Scientist: The target is bacterial small ribosomal subunit protein uS8: MMMTDPIADMLTRIRNAVLAGRRSVEIPASKLKKALAEILQKEGFVEQIELTDAKPAMLMLTLTYRGKQPAIHHIARESKPGHRQYRPADELTSVLNGYGISIISTSQGLMTNKEARKRGIGGEVICSVY

The starting nanobody, numbered sequentially rather than by an antibody scheme, is: QVQLQESGGGLVQAGGSLRLSCAASGTISSAILVGWYRQAPGKERELVAGILGGGTIIYADSVKGRFTISRDNAKNTVYLQMNSLKPEDTAVYYCAVFFPSREGSYRPYEYWGQGTQVTVSS

This is the structural model for those sequences.
Amino acid sequence: MMMTDPIADMLTRIRNAVLAGRRSVEIPASKLKKALAEILQKEGFVEQIELTDAKPAMLMLTLTYRGKQPAIHHIARESKPGHRQYRPADELTSVLNGYGISIISTSQGLMTNKEARKRGIGGEVICSVY
Amino acid sequence: QVQLQESGGGLVQAGGSLRLSCAASGTISSAILVGWYRQAPGKERELVAGILGGGTIIYADSVKGRFTISRDNAKNTVYLQMNSLKPEDTAVYYCAVFFPSREGSYRPYEYWGQGTQVTVSS
């Protein structure tokens, strides 16, 4: 029996692509994964997001690079099934004191730690990126 | 535990240079990030320059091309060469080191120096 953690799968695919020096990665499409990818794009970690017409549909992410250096140096799952990491708004601290971001699942959707803190809402810490 | 001691701050005229040093009491080779942060009065602390665990060097956009971070592993010392200083560079500069924890990079162990004042007059 496989415990399904589609966010962990997505992050692993991105991490493997970065380690291999690949400029793009395909991820099975979902609304949640697209929302996460859009935050990564807004924050400068992903350059472009394309939905393919394959079956099943895939998200093609073009990863941001400056020369040979990827914008993503680290990406990791923080909250997992069986060990959720919910934090109230005042506990949503900066990753590396502001260098990186964490992505938070809130009642108002996915957003960065900075956005969630600004809105005064807590949530589940999904992943960290820097 | 690692203790950090900064030196090299001071008063300088716009266009001038300063070199900051940060001596660590122990090895920082396993750090996720070693670097310099700054905090101006009434503002949030921000990363200025850092060296990631794999050796990649990062800079804030506001200092890119003017500041250079380097390290001397034999001395466990990190340097920040600050050239073409501007009044907006005025801040307390902190040396910081972040180590992995079991909560990953979300809540790393962090160590900070006491800070050194840099004041750039116009």

Colleague: The structures are computed rather than measured, so every effect on binding is a prediction.

Scientist: What happens with Ile32Phe in the binder's CDR1 and Ser105Trp in CDR3?

Colleague: That mutant scores below the starting design, which remains the incumbent. Ile32 rests against target Leu96 and Tyr130, while Ser105 hydrogen-bonds to target His74 and Ser128. The larger rings may not fit, but the mutant cannot be placed reliably, and either mutation could be responsible.

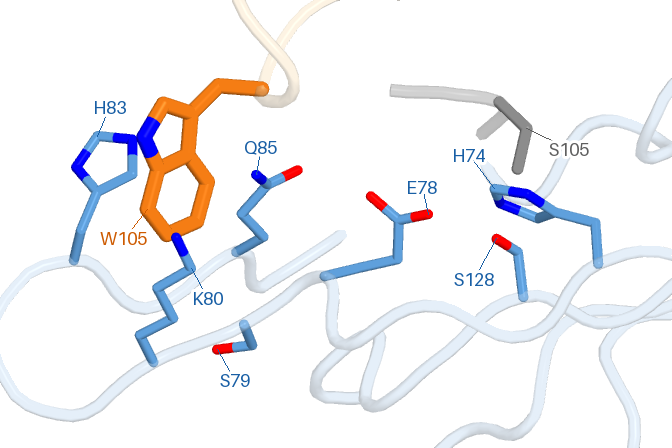
Ser105Trp overlaid on the earlier pose near His74, Glu78 and Ser128, with the old side chain gray, the new orange and target residues blue. The close-ups each come from a single predicted structure, whose polar contacts are dashed; the text follows the consensus of the predictions, so the two can differ.

Scientist: And Thr56Tyr, in CDR2?

Colleague: It ranks about level, so the incumbent stays. Threonine only grazes target Gln69 and His73, whereas tyrosine lies against both, and binder Arg45 gains a hydrogen bond to target Asn97. The added contact brings no evident benefit.

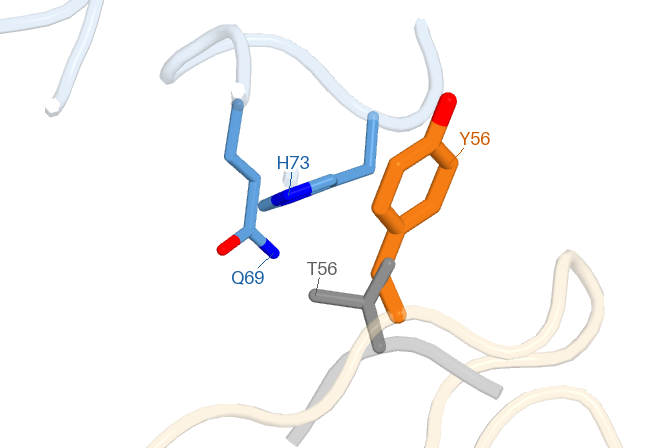
Thr56Tyr beside target Gln69 and His73.

Scientist: How about Glu103Asp with Arg107Ser, both in CDR3?

Colleague: The pair is inferior by the score. Glu103 hardly reaches the target, while Arg107 hydrogen-bonds to the backbone of target Glu91 despite sitting near the like-charged target Arg87. Serine would remove that repulsion but probably lose the bond, though the modeled placement is too uncertain to tell.

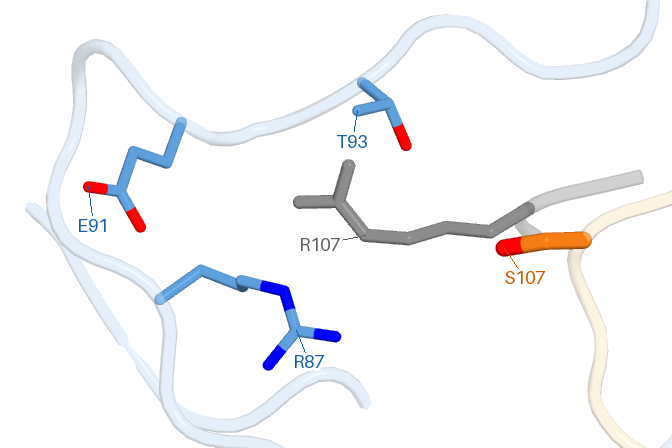
Arg107Ser near target Arg87, Glu91 and Thr93.

Scientist: What does Pro108Phe do in that loop?

Colleague: It scores far above the incumbent and replaces it. Proline just brushes target Leu96, while phenylalanine settles against it, joining binder Leu33 and Phe98. Covering this hydrophobic loop residue more fully is a likely reason. In CDR2, Ile57 also gains a backbone hydrogen bond to target Gln69, and Ile58 meets target His73.

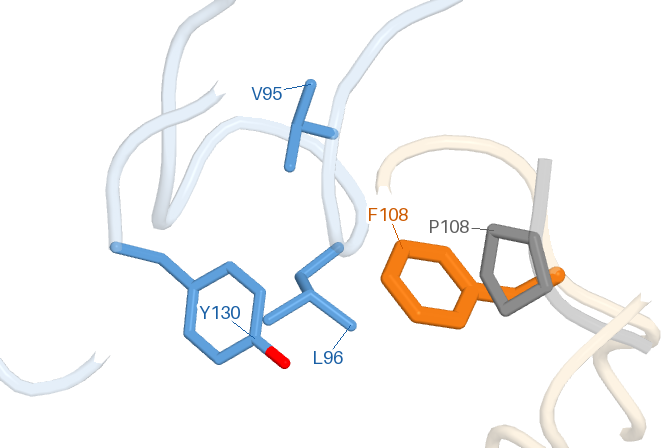
Pro108Phe with target Val95, Leu96 and Tyr130.

Scientist: With Phe108 in place, what about Phe98Tyr in CDR3?

Colleague: That ranks far worse. Phe98 presses against target Leu96, and the tyrosine mutant has no dependable pose. The only addition is a hydroxyl, which may be costly to accommodate in such greasy surroundings.

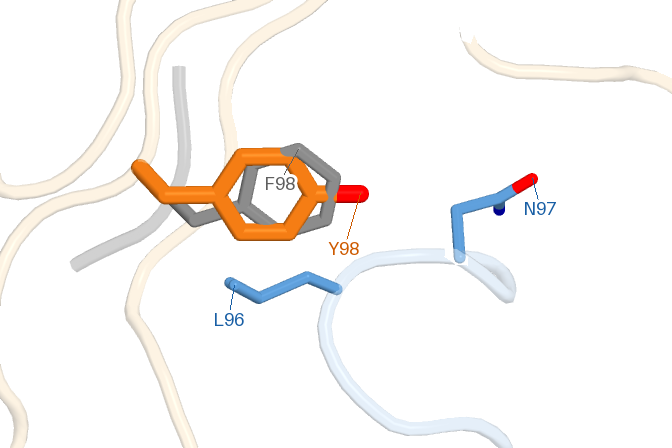
Phe98Tyr near target Leu96 and Asn97.

Scientist: Suppose CDR3 takes Ser105Pro and Tyr106Gln?

Colleague: The mutant falls far below the incumbent by the score. Ser105 hydrogen-bonds to target His74, Glu78 and Ser128, with its backbone also bonding to Glu78. Tyr106 lies on target Glu78 and Val125 and bonds to Gln85 and Arg87. No trustworthy pose emerges, but proline lacks both a hydroxyl and a backbone NH, and glutamine lacks the ring.

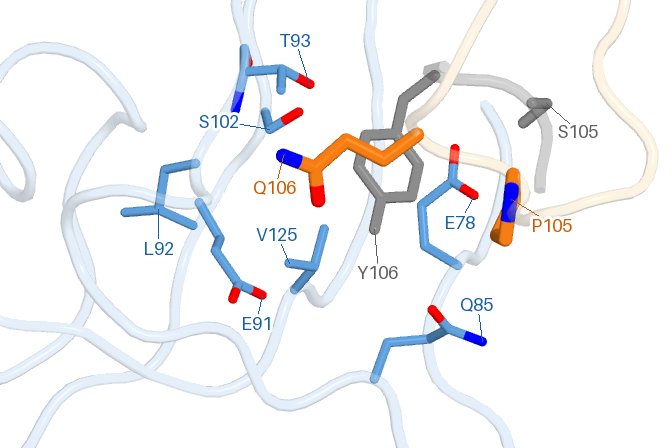
Ser105Pro and Tyr106Gln near target Glu78, Gln85 and Val125.

Scientist: And Ile32Pro together with Glu103Asp?

Colleague: It ranks worse. Asp103 forms a salt bridge with target Arg87, which glutamate scarcely reaches, and binder Phe108 gains contact with target Tyr130. However, Pro32 largely gives up isoleucine's contact with Tyr130, and binder Ser105 loses its bond to target His74. Those losses may outweigh the gains.

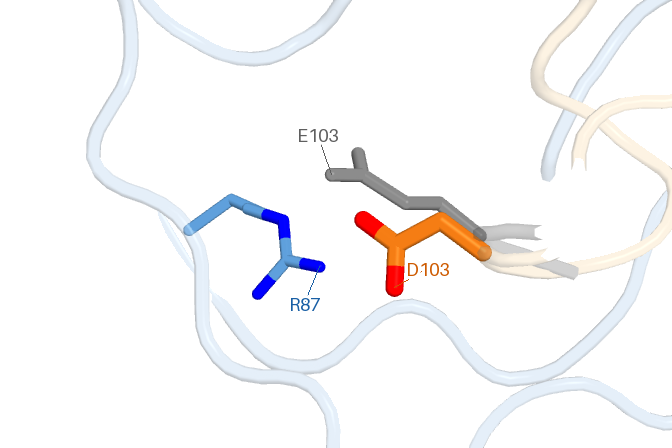
Glu103Asp beside target Arg87.

Scientist: What comes of Thr56Ser with Ser105Asp?

Colleague: They score far below the incumbent. Residue 56 skims target Gln69 and His73 either way. Asp105, though, loses all of serine's hydrogen bonds, and binder Tyr106 loses its bond to target Gln85. A carboxylate beside target Glu78 is a plausible culprit, since both are negative.

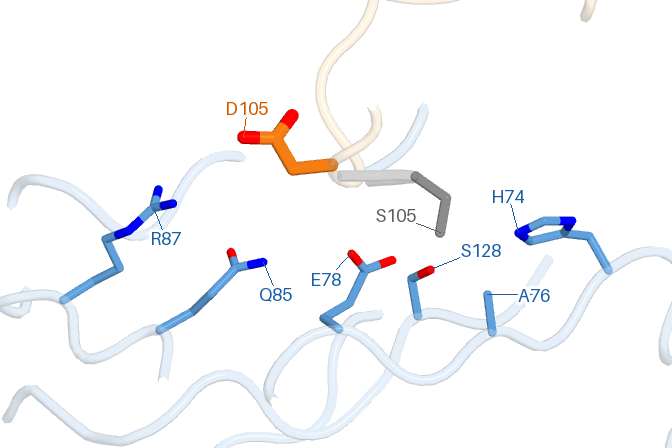
Ser105Asp among target His74, Glu78 and Ser128.

Scientist: How do Ile32Val and, in CDR2, Leu52Phe fare?

Colleague: This mutant is superior by the score and becomes the incumbent. Valine keeps the contact with target Tyr130. Phe52 retains leucine's contacts with target His73 and Tyr130 and adds Tyr99, so a ring may suit this aromatic cluster. Binder Tyr106 and Phe108 also gain contacts, with target Ser128 and Tyr130 respectively, while Ile58 leaves His73. Neither mutation can be credited alone.

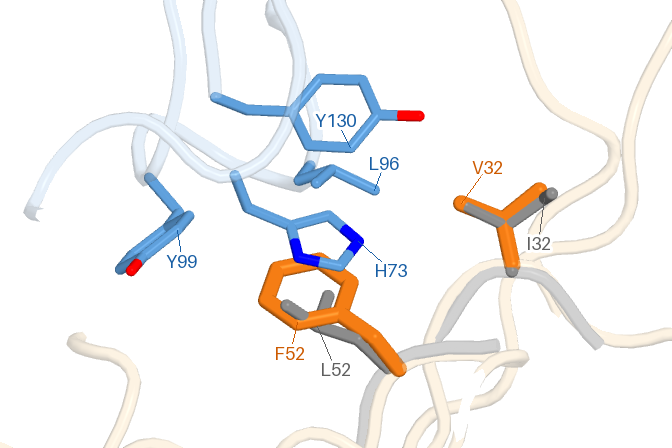
Ile32Val and Leu52Phe with target His73, Leu96, Tyr99 and Tyr130.

Scientist: From there, what about Ile57Thr in CDR2 and Phe108Trp?

Colleague: That combination ranks far worse. Thr57 loses a marginal contact with target Gln69. Trp108 adds target Val95 to phenylalanine's Leu96 and Tyr130, but binder Ser105 and Arg107 lose their bonds to target His74 and Glu91. The bigger ring may displace CDR3, though its effect is not isolated.

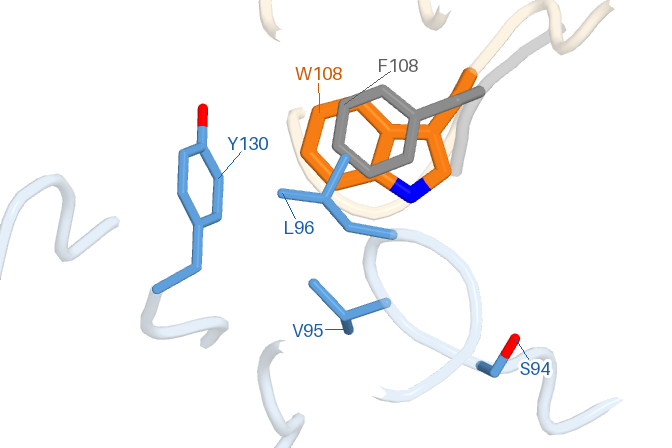
Phe108Trp with target Val95, Leu96 and Tyr130.

Scientist: And Ser105Leu with Tyr106Val?

Colleague: The pair is far inferior by the score. Leu105 makes no lasting contact where serine makes a hydrogen-bond network. Val106 touches only target Glu78, giving up Val125, Ser128 and the bond to Gln85, and binder Arg107 lets go of target Glu91. Purely hydrocarbon side chains seem ill suited to these largely polar strands.

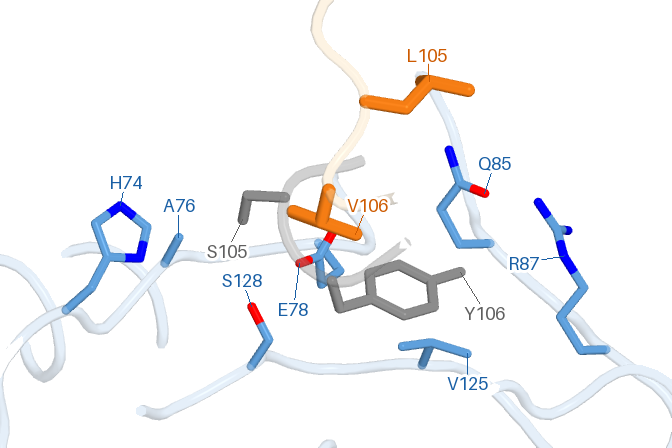
Ser105Leu and Tyr106Val near target His74, Glu78, Gln85 and Val125.

Scientist: What does Phe52Tyr do by itself?

Colleague: It scores below the incumbent. The ring still meets target His73 and Tyr130 but no longer Tyr99. The hydroxyl gains no hydrogen bond to the target and may nudge the ring out of position.

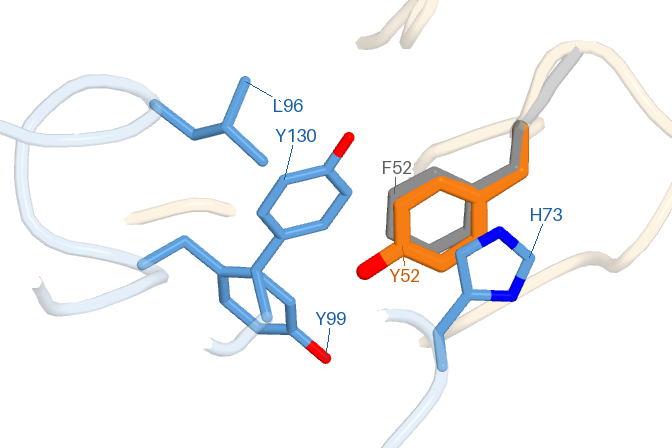
Phe52Tyr among target His73, Tyr99 and Tyr130.

Scientist: How about Gly53Glu and Gly54Asp in CDR2?

Colleague: The mutant ranks better and takes over as the incumbent. Neither glycine contacts the target consistently, nor does Glu53, and Asp54 only grazes target His73. Binder Tyr106 trades contact with target Ser128 for closer contact with Gln85. These small shifts do not explain the gain.

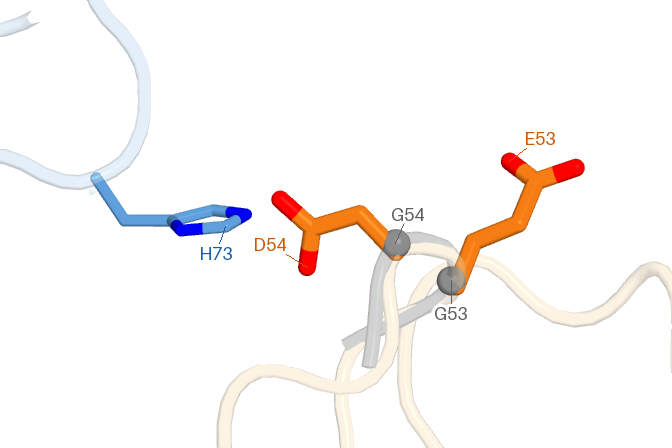
Gly53Glu and Gly54Asp near target His73.

Scientist: On that background, Leu33Thr in CDR1 with Ile57Leu?

Colleague: It scores far below the incumbent, and its placement is uncertain. Leu33 leans on target Leu96, whereas Ile57 has little contact beyond a brush with target Gln69. A shorter, polar threonine could leave Leu96 less covered, but position 57 may matter too.

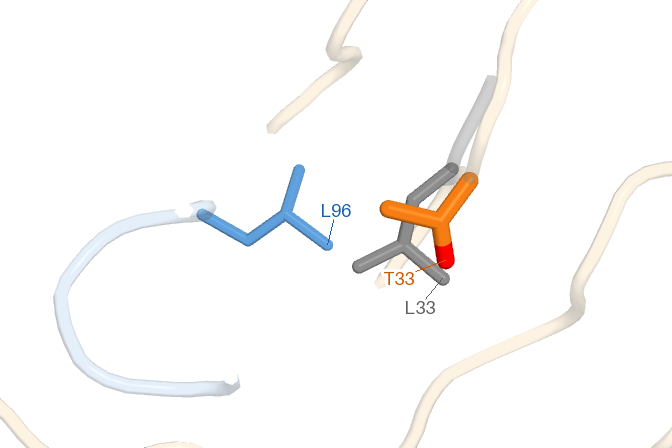
Leu33Thr beside target Leu96.

Scientist: What if Thr56Ser is paired with Phe98Tyr?

Colleague: That mutant is far inferior by the score. Ser56 stays as peripheral as threonine. Tyr98 keeps the contact with target Leu96 and hydrogen-bonds to the backbone of target Asn97, but binder Arg45 loses its bond to Asn97, and Tyr106 shifts, losing its bond to target Arg87. Given the single mutant's result, the hydroxyl looks disruptive even when it finds a partner.

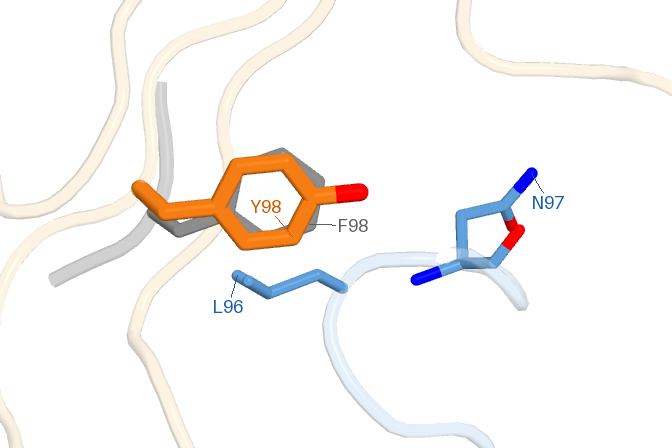
Phe98Tyr with target Leu96 and Asn97.

Scientist: And Ile58Phe in CDR2 with Phe108Val?

Colleague: They rank far worse. Phe58 meets target Tyr99 just as isoleucine does, but Val108 hardly reaches target Leu96 and misses Tyr130. Binder Thr56 gains contacts, while Val32, Glu44 and Arg45 lose theirs with target Tyr130, Lys114 and Asn97, respectively. Valine, like the original proline, is probably too small, although Phe58 may contribute.

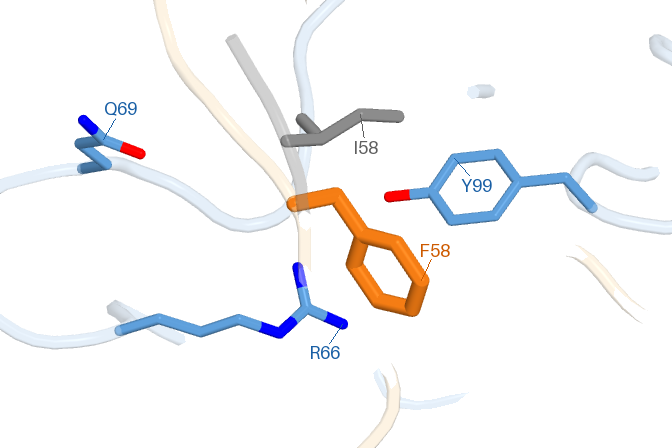
Ile58Phe near target Arg66, Gln69 and Tyr99.

Scientist: Which design stands best overall?

Colleague: The incumbent carrying Ile32Val, Leu52Phe, Gly53Glu, Gly54Asp and Pro108Phe scores far above the start, with a confidently modeled interface. Its sequence is: QVQLQESGGGLVQAGGSLRLSCAASGTISSAVLVGWYRQAPGKERELVAGIFEDGTIIYADSVKGRFTISRDNAKNTVYLQMNSLKPEDTAVYYCAVFFPSREGSYRFYEYWGQGTQVTVSS

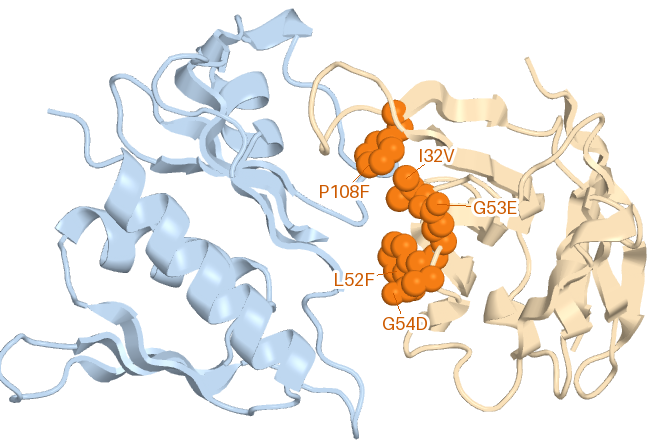
The final complex, target pale blue and binder pale orange, with side chains that differ from the start as orange spheres.

Scientist: So what does this target want from a binder?

Colleague: The predictions favor hydrophobic cover for target Leu96, supplied by binder Leu33, Phe98 and Phe108, with phenylalanine at 108 giving the largest gain. Binder Val32, Phe52 and Phe108 meet target Tyr130, while Leu47 and Ile58 meet target Tyr99. In the framework, Tyr37 hydrogen-bonds to the target's Leu96 backbone and Arg45 to Asn97, and Glu44 and Asp61 form salt bridges with target Lys114 and Arg66.

On the target's polar strands, the models prefer a small hydroxyl side chain at binder position 105 and a ring that can hydrogen-bond at 106, with Arg107 reaching the backbone of target Glu91. The acidic pair at binder 53 and 54 is favored for unclear reasons.

They disfavor tyrosine at binder 52 or 98. Mutants that replace Ser105, shrink Leu33 or resize Phe108 also rank worse, though each carries a second mutation. An extra contact is not expected to strengthen binding if it unsettles those already there.